Scientist: A phenylalanine in a loop of our target, a bacterial SRPBCC domain-containing protein, offers its ring to a small helical binder.

The target sequence is: MTEQQADTDVRVEVGVEAPIERTFQVFTERVESWWPRAYRLGESAWVDVVIEPHEGGRWYERGQDGNDCDWGRVLVWDPPLRLVLSWQIGVTFAAQSDPGLASRVDLRFESDGPSRTNVTLVHSDFEKHGEGWESMRGGVAHEGGWPGILKAFAEVAATQ

The starting binder is: MEAFEALSPELQERVRELLEKYGNLIVFQLRDDIEEGDYSEEEREELRAYLRETKEEWKRKYR

This is the structural model for those sequences.
Amino acid sequence: MTEQQADTDVRVEVGVEAPIERTFQVFTERVESWWPRAYRLGESAWVDVVIEPHEGGRWYERGQDGNDCDWGRVLVWDPPLRLVLSWQIGVTFAAQSDPGLASRVDLRFESDGPSRTNVTLVHSDFEKHGEGWESMRGGVAHEGGWPGILKAFAEVAATQ
Amino acid sequence: MEAFEALSPELQERVRELLEKYGNLIVFQLRDDIEEGDYSEEEREELRAYLRETKEEWKRKYR
Repeated sequence: MTEQQADTDVRVEVGVEAPIERTFQVFTERVESWWPRAYRLGESAWVDVVIEPHEGGRWYERGQDGNDCDWGRVLVWDPPLRLVLSWQIGVTFAAQSDPGLASRVDLRFESDGPSRTNVTLVHSDFEKHGEGWESMRGGVAHEGGWPGILKAFAEVAATQ
Repeated sequence: MEAFEALSPELQERVRELLEKYGNLIVFQLRDDIEEGDYSEEEREELRAYLRETKEEWKRKYR
């Protein structure tokens, strides 16, 4: 009998009515247009959400107060096919800077015809957050977590 | 939790609705609901106290 480590992973798949290059572009260059504003980590509303377009880049929100709040780092940058991000948001939904306590968000983009893209998100390594990691997993797996976030993304990408 | 029990029955029901819909993401959704909802300032203060207590409980539990 073989047990799969992936049974703790969160996997969400969404179809996007856009070509693969546009889908990747909207995901990485227009995060502020589709990421739910309710989920800001900072105390002030953000004016931008940025994924720097290179391996080692930052993934962060910029608040109206001029403070950045880092969400993680770009681990793999392979446009238009793959983006991997570290999730450096801890179990209390507060940002933290230790990559050893980060989980992993792996996005894969596959063309499904000239005007459609299938996007698969796998969030893994929750145990690295330490005690309370099940709570973090539960939050992002919840209807208002990744499923809702990716639905909002797909809607915006389809209108570009 | 003392802050939850101090809420009026109406506010308790609102918090339960948000918990059912959002689970642990309630800390985000309630923050917005407090500012956008049709509450008296006293009700907002009570809901802010509940939110603060919830966050402090998490910090204590998950150091």

How do they meet?

Colleague: That ring is the target's Phe93. From the binder's third helix, Leu25 and Phe28 lie against it and the target's Tyr39, while Trp58 reaches it from the fourth. Nearby, the binder's Arg31 and Asp32 engage the target's Arg40. All structures and binding effects here are computed, not measured, and may be mistaken.

Scientist: What happens in the first trial, with K21T and F28H?

Colleague: The pair is predicted to destabilize the complex. The binder's Lys21 starts with a backbone hydrogen bond to the target's His142, and Phe28 rests on the target's Tyr39, Leu41 and Phe93. The variant has no reliable pose. Histidine may be too polar for that hydrophobic patch, but the two changes cannot be separated here.

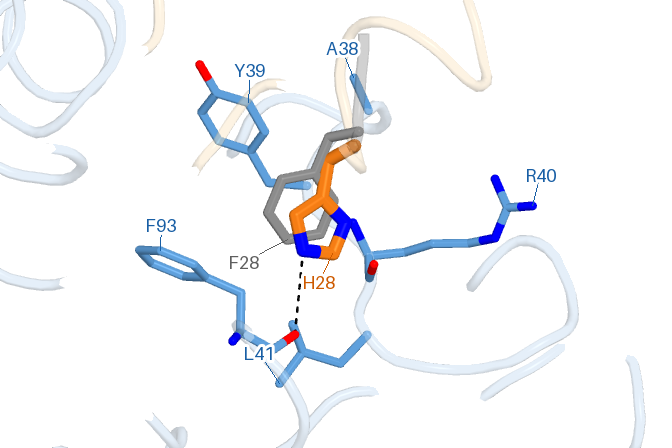
F28H near the target's Tyr39, Leu41 and Phe93, with the old side chain gray, the new one orange and target residues blue. Each close-up shows one of several predicted models, with close polar atoms joined by dashes; the description keeps to bonds found in a majority of the models.

Scientist: And F28Y by itself?

Colleague: It is predicted to bind more weakly, and its placement is uncertain. Tyrosine keeps the ring and adds only a hydroxyl. I infer that the patch around the target's Leu41 lacks either room or a hydrogen-bonding partner for that group.

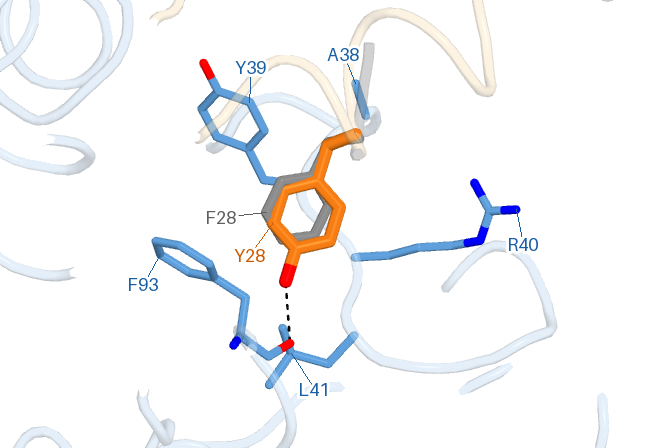
F28Y beside the target's Tyr39, Leu41 and Phe93.

Scientist: What about Y22F with F28E?

Colleague: Weaker binding is predicted, with no dependable pose. In the parent sequence, our best design so far, Tyr22 only grazes the target's Tyr39 and His142. Glutamate at 28 would put a charge where a ring was packed, which seems the likelier problem, though neither change is isolated.

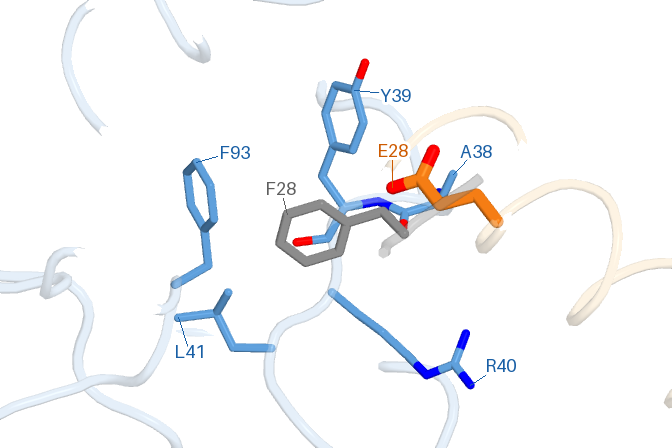
F28E laid onto the earlier design's pose, near the target's Tyr39, Leu41 and Phe93.

Scientist: How does F28H fare alongside Q29E?

Colleague: This combination is predicted to destabilize the complex, and its new contacts are unresolved. The binder's Gln29 merely brushes the target's Ala38 and Tyr39. Both histidine variants give up the phenylalanine, a plausible shared cause.

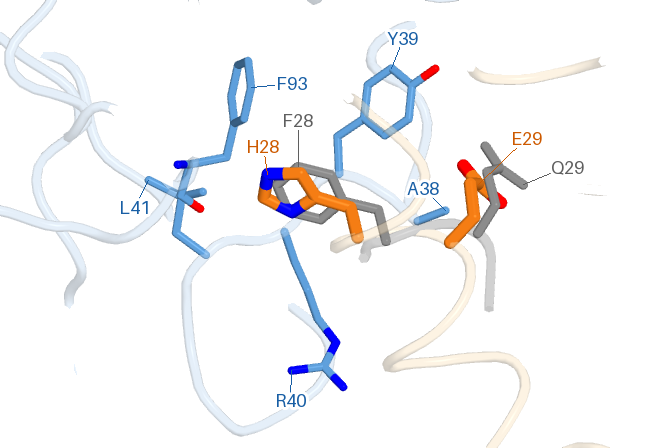
F28H and Q29E near the target's Ala38, Tyr39, Leu41 and Phe93.

Scientist: Suppose the changes are L25T and F28M.

Colleague: That binder is predicted to bind more weakly and finds no convincing position. Leu25 ordinarily covers the target's Tyr39, Phe93, Gly139 and Gly144. Threonine is shorter and more polar, while methionine is hydrophobic but lacks a flat face, so either could thin the packing.

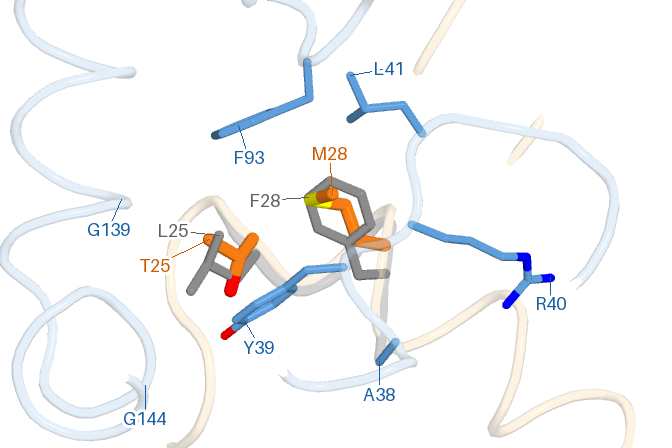
L25T and F28M among the target's Tyr39, Leu41, Phe93, Gly139 and Gly144.

Scientist: Where do F28R and W58Y lead?

Colleague: To a predicted destabilization, with no trustworthy pose. Both original rings touch the target's Phe93, and Trp58 also meets its Thr92. Arginine would bring charge into a hydrophobic patch, but this trial cannot tell us what the tyrosine does alone.

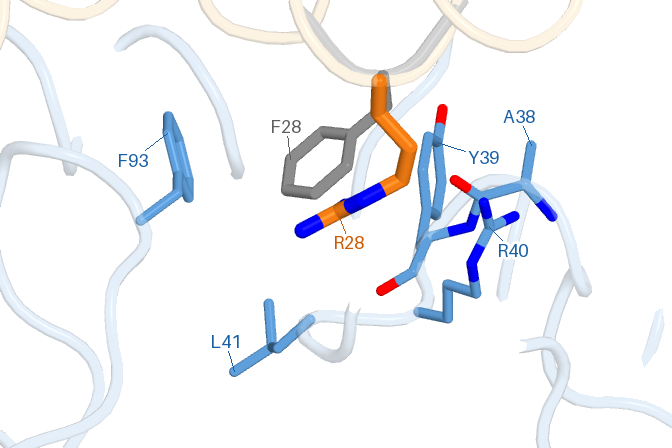
F28R laid onto the earlier design's pose, beside the target's Tyr39, Arg40, Leu41 and Phe93.

Scientist: What do K21F and R31M do?

Colleague: Together they are predicted to weaken binding, and the pose becomes unclear. Besides Lys21's backbone bond, the concern is the binder's Arg31, which hydrogen-bonds to the backbone of the target's Ala38 and Arg40. Methionine's side chain cannot donate those bonds. They may be worth more than relief from having like charges close together, although K21F could also contribute.

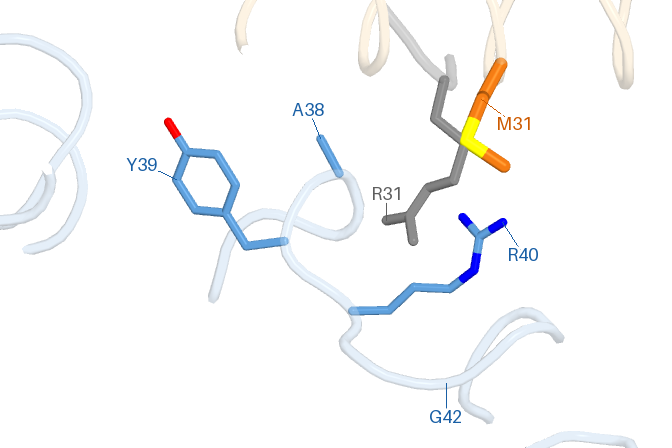
R31M laid onto the earlier design's pose, near the target's Ala38, Tyr39, Arg40 and Gly42.

Scientist: And F28Y combined with R31Q?

Colleague: The prediction is a less stable complex, without a settled pose. Glutamine can donate hydrogen bonds but may fall short of the target backbone that Arg31 reaches. Since F28Y is already unfavorable alone, the glutamine's effect stays unknown.

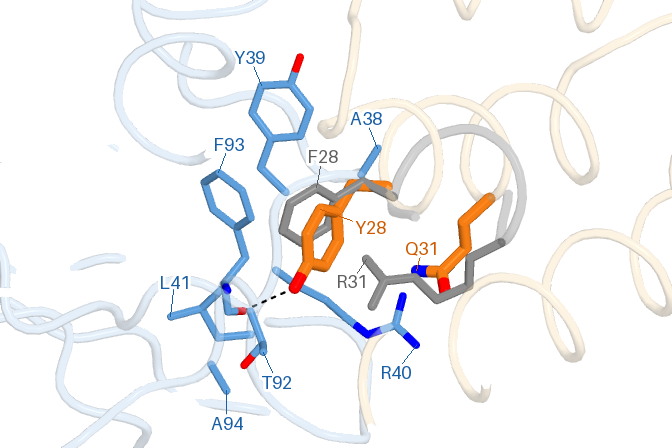
F28Y and R31Q beside the target's Ala38, Tyr39, Arg40, Leu41 and Phe93.

Scientist: What comes of L19R with D32R?

Colleague: This design is predicted to bind more tightly, and it becomes the parent sequence. Position 19 has no lasting target contact before or after. Arg32 still packs against the target's Ala38 but gives up the aspartate's salt bridge to Arg40, which the binder's Glu35 takes over. The binder's Val27 gains contact with the target's Phe93, and Phe28 with Ala38, while Asn24 loses a hydrogen bond to the target's Ser135 and Leu25 leaves Tyr39. The rearrangement may explain the gain, but neither change can claim it alone.

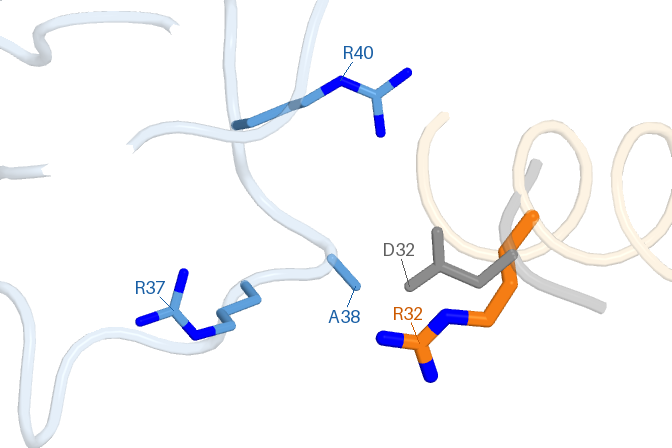
D32R next to the target's Arg37, Ala38 and Arg40.

Scientist: On that parent sequence, what about L25F and K55R?

Colleague: They are predicted to stabilize the complex greatly, and both are carried forward. Like the leucine, Phe25 touches the target's Phe93 and Gly139, but it trades Gly144 for Gly145 and adds Tyr39 and Val140. Glycines leave the backbone exposed, which probably suits a broad, flat ring. Where Lys55 packed on the target's Thr92, Arg55 hydrogen-bonds to its backbone. The pose also shifts, bringing the binder's Lys21 and Tyr22 against the target's His142 and taking Trp58 off Phe93. Either change, or both, could be responsible.

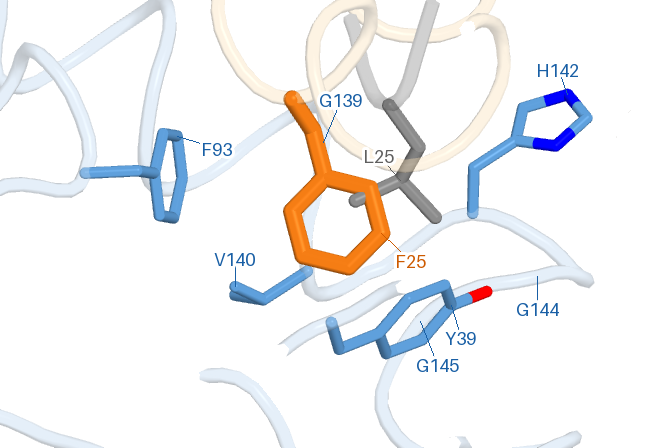
L25F among the target's Tyr39, Phe93, Gly139, Val140, Gly144 and Gly145.

Scientist: How do K21Q and N24Q compare with that?

Colleague: Much weaker binding is predicted. In the parent sequence, Asn24 hydrogen-bonds to the target's Ser135 and the backbone of Val91, and packs against Phe93. Gln24 hardly reaches any of them, and Gln21 retains only a faint touch on the target's His142. Glutamine has the same amide as asparagine, so its extra carbon may misplace that group, though both changes could matter.

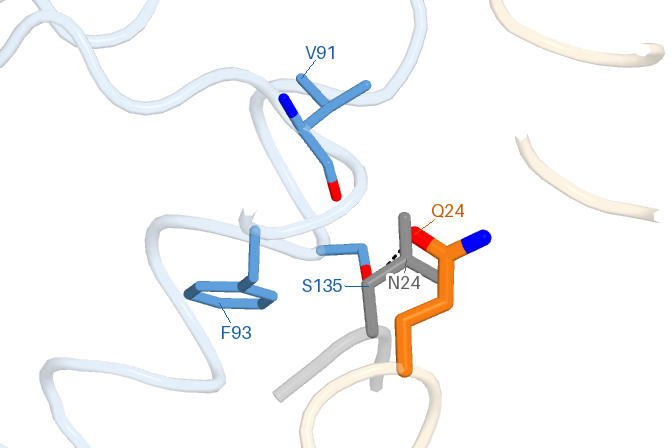
N24Q near the target's Val91, Phe93 and Ser135.

Scientist: What does L18H do?

Colleague: It is predicted to destabilize the complex. Neither residue keeps in contact with the target, yet the binder's Tyr22 loses the target's Gly144, and Phe25 loses Val140. The leucine may help position the binder's own helices, but that is an inference.

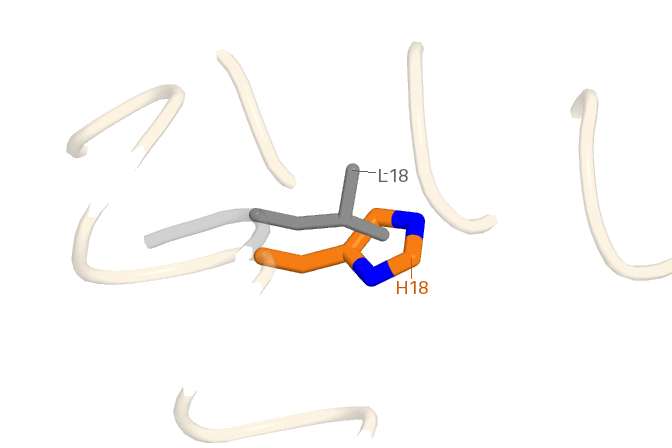
L18H, with no target residue close enough to be drawn.

Scientist: And E2S?

Colleague: That variant is predicted to bind far more weakly. Position 2, in the binder's first helix, has no persistent target contact either way. Elsewhere, Lys21 and Tyr22 come off the target's His142 and Asn24 loses its bond to Val91, while new contacts form with His142, Ser135 and Phe93. The contacts do not explain so large a drop.

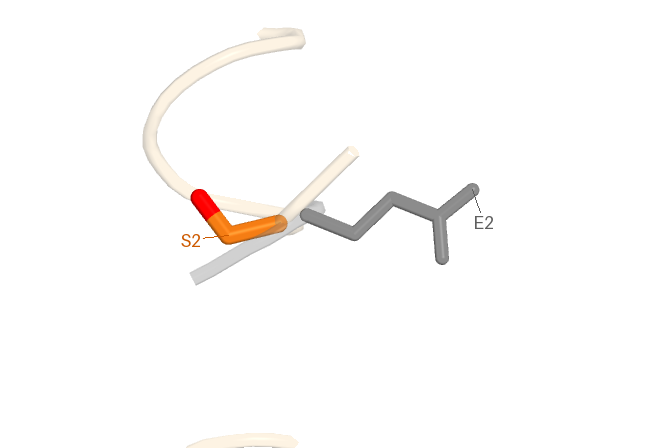
E2S, with the old binder laid onto the new pose and no target residue near enough to draw.

Scientist: What is the result of N24P with E46N?

Colleague: A large destabilization is predicted, and no credible pose emerges. The binder's Glu46 makes no regular target contact. Proline at 24 removes the amide that bonds to the target's Val91 and Ser135, and it may distort the helix. Both variants lacking Asn24 fare very poorly, which suggests it matters, although each carries a second change.

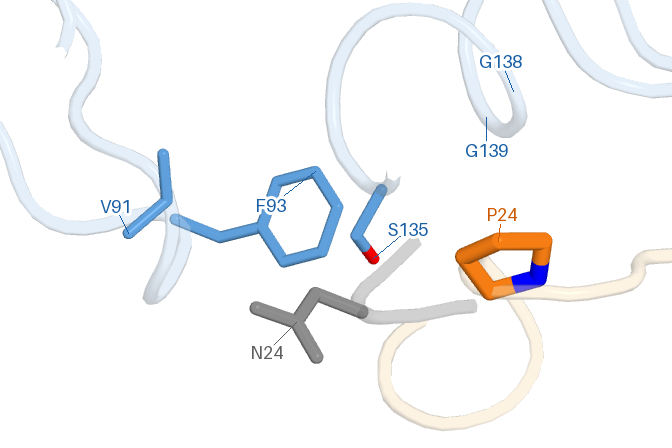
N24P near the target's Val91, Phe93, Ser135 and Gly139.

Scientist: What about K21T alone?

Colleague: Predicted binding is essentially unchanged, and the parent sequence keeps its lysine. Threonine packs against the target's His142 as lysine does, so length and charge seem unnecessary here. That points toward F28H as the trouble in the first trial, though the parent sequence differs.

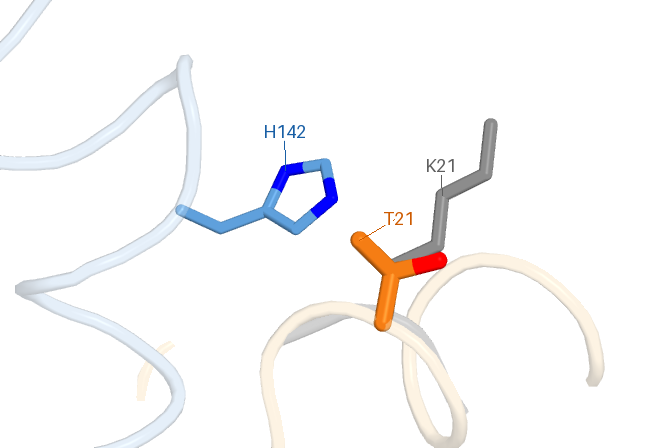
K21T beside the target's His142.

Scientist: And W58Y on its own?

Colleague: It is predicted to stabilize the complex, and it is kept. Trp58 packs only against the target's Thr92, whereas Tyr58 also meets Phe93 and Ser135, with a backbone hydrogen bond involving the latter. The pose shifts: the binder's Lys21 and Tyr22 leave the target's His142, Glu20 makes a backbone hydrogen bond there, and Phe28 regains Ala38. A slimmer ring with a hydroxyl may fit this partly polar edge better. Its earlier pairing with F28R may have masked that, or the benefit may depend on the intervening changes.

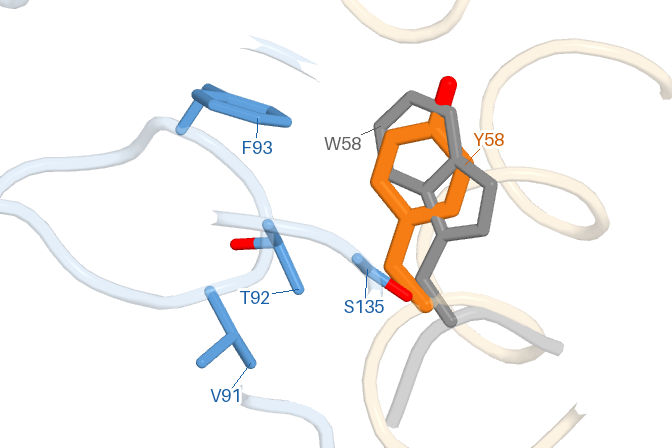
W58Y near the target's Val91, Thr92, Phe93 and Ser135, with the old binder laid onto the new pose.

Scientist: Which design is best overall?

Colleague: The one carrying L19R, L25F, D32R, K55R and W58Y. It is predicted to bind much more tightly than the starting binder, and its interface is modelled with confidence.

Its sequence is: MEAFEALSPELQERVRELREKYGNFIVFQLRRDIEEGDYSEEEREELRAYLRETREEYKRKYR

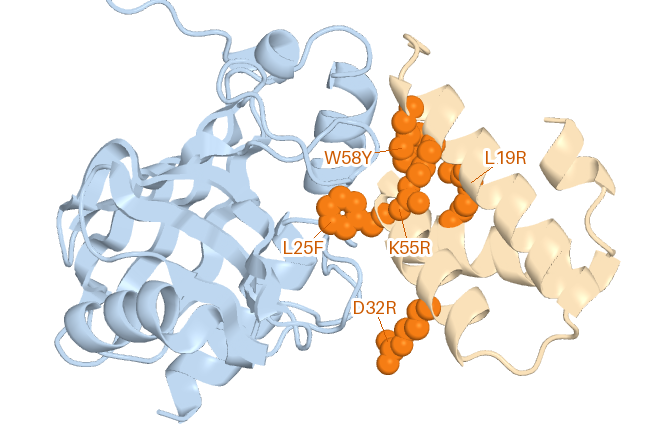
The final complex, with the target pale blue, the binder pale orange and side chains that differ from the start as orange spheres.

Scientist: So what does this target want from a binder?

Colleague: The predictions favor hydrophobic packing around the target's Phe93. That means phenylalanine at binder position 28, against the target's Tyr39 and Leu41, and probably another at 25, over the glycine-rich surface, with Val27 alongside. At the edges, they favor a short amide at 24 near the target's Ser135, tyrosine at 58, and arginines at 31 and 55 bonding to the target's loop backbones. Glu35 supplies an acidic partner for the target's Arg40. Of these, only positions 28 and 58 have support from single changes.

Position 21 tolerates threonine. The predictions argue against polar or charged replacements at 28, even tyrosine, and against glutamine or proline at 24. They also caution against treating positions away from the interface as free to change, since they favor keeping the binder's Glu2 and Leu18.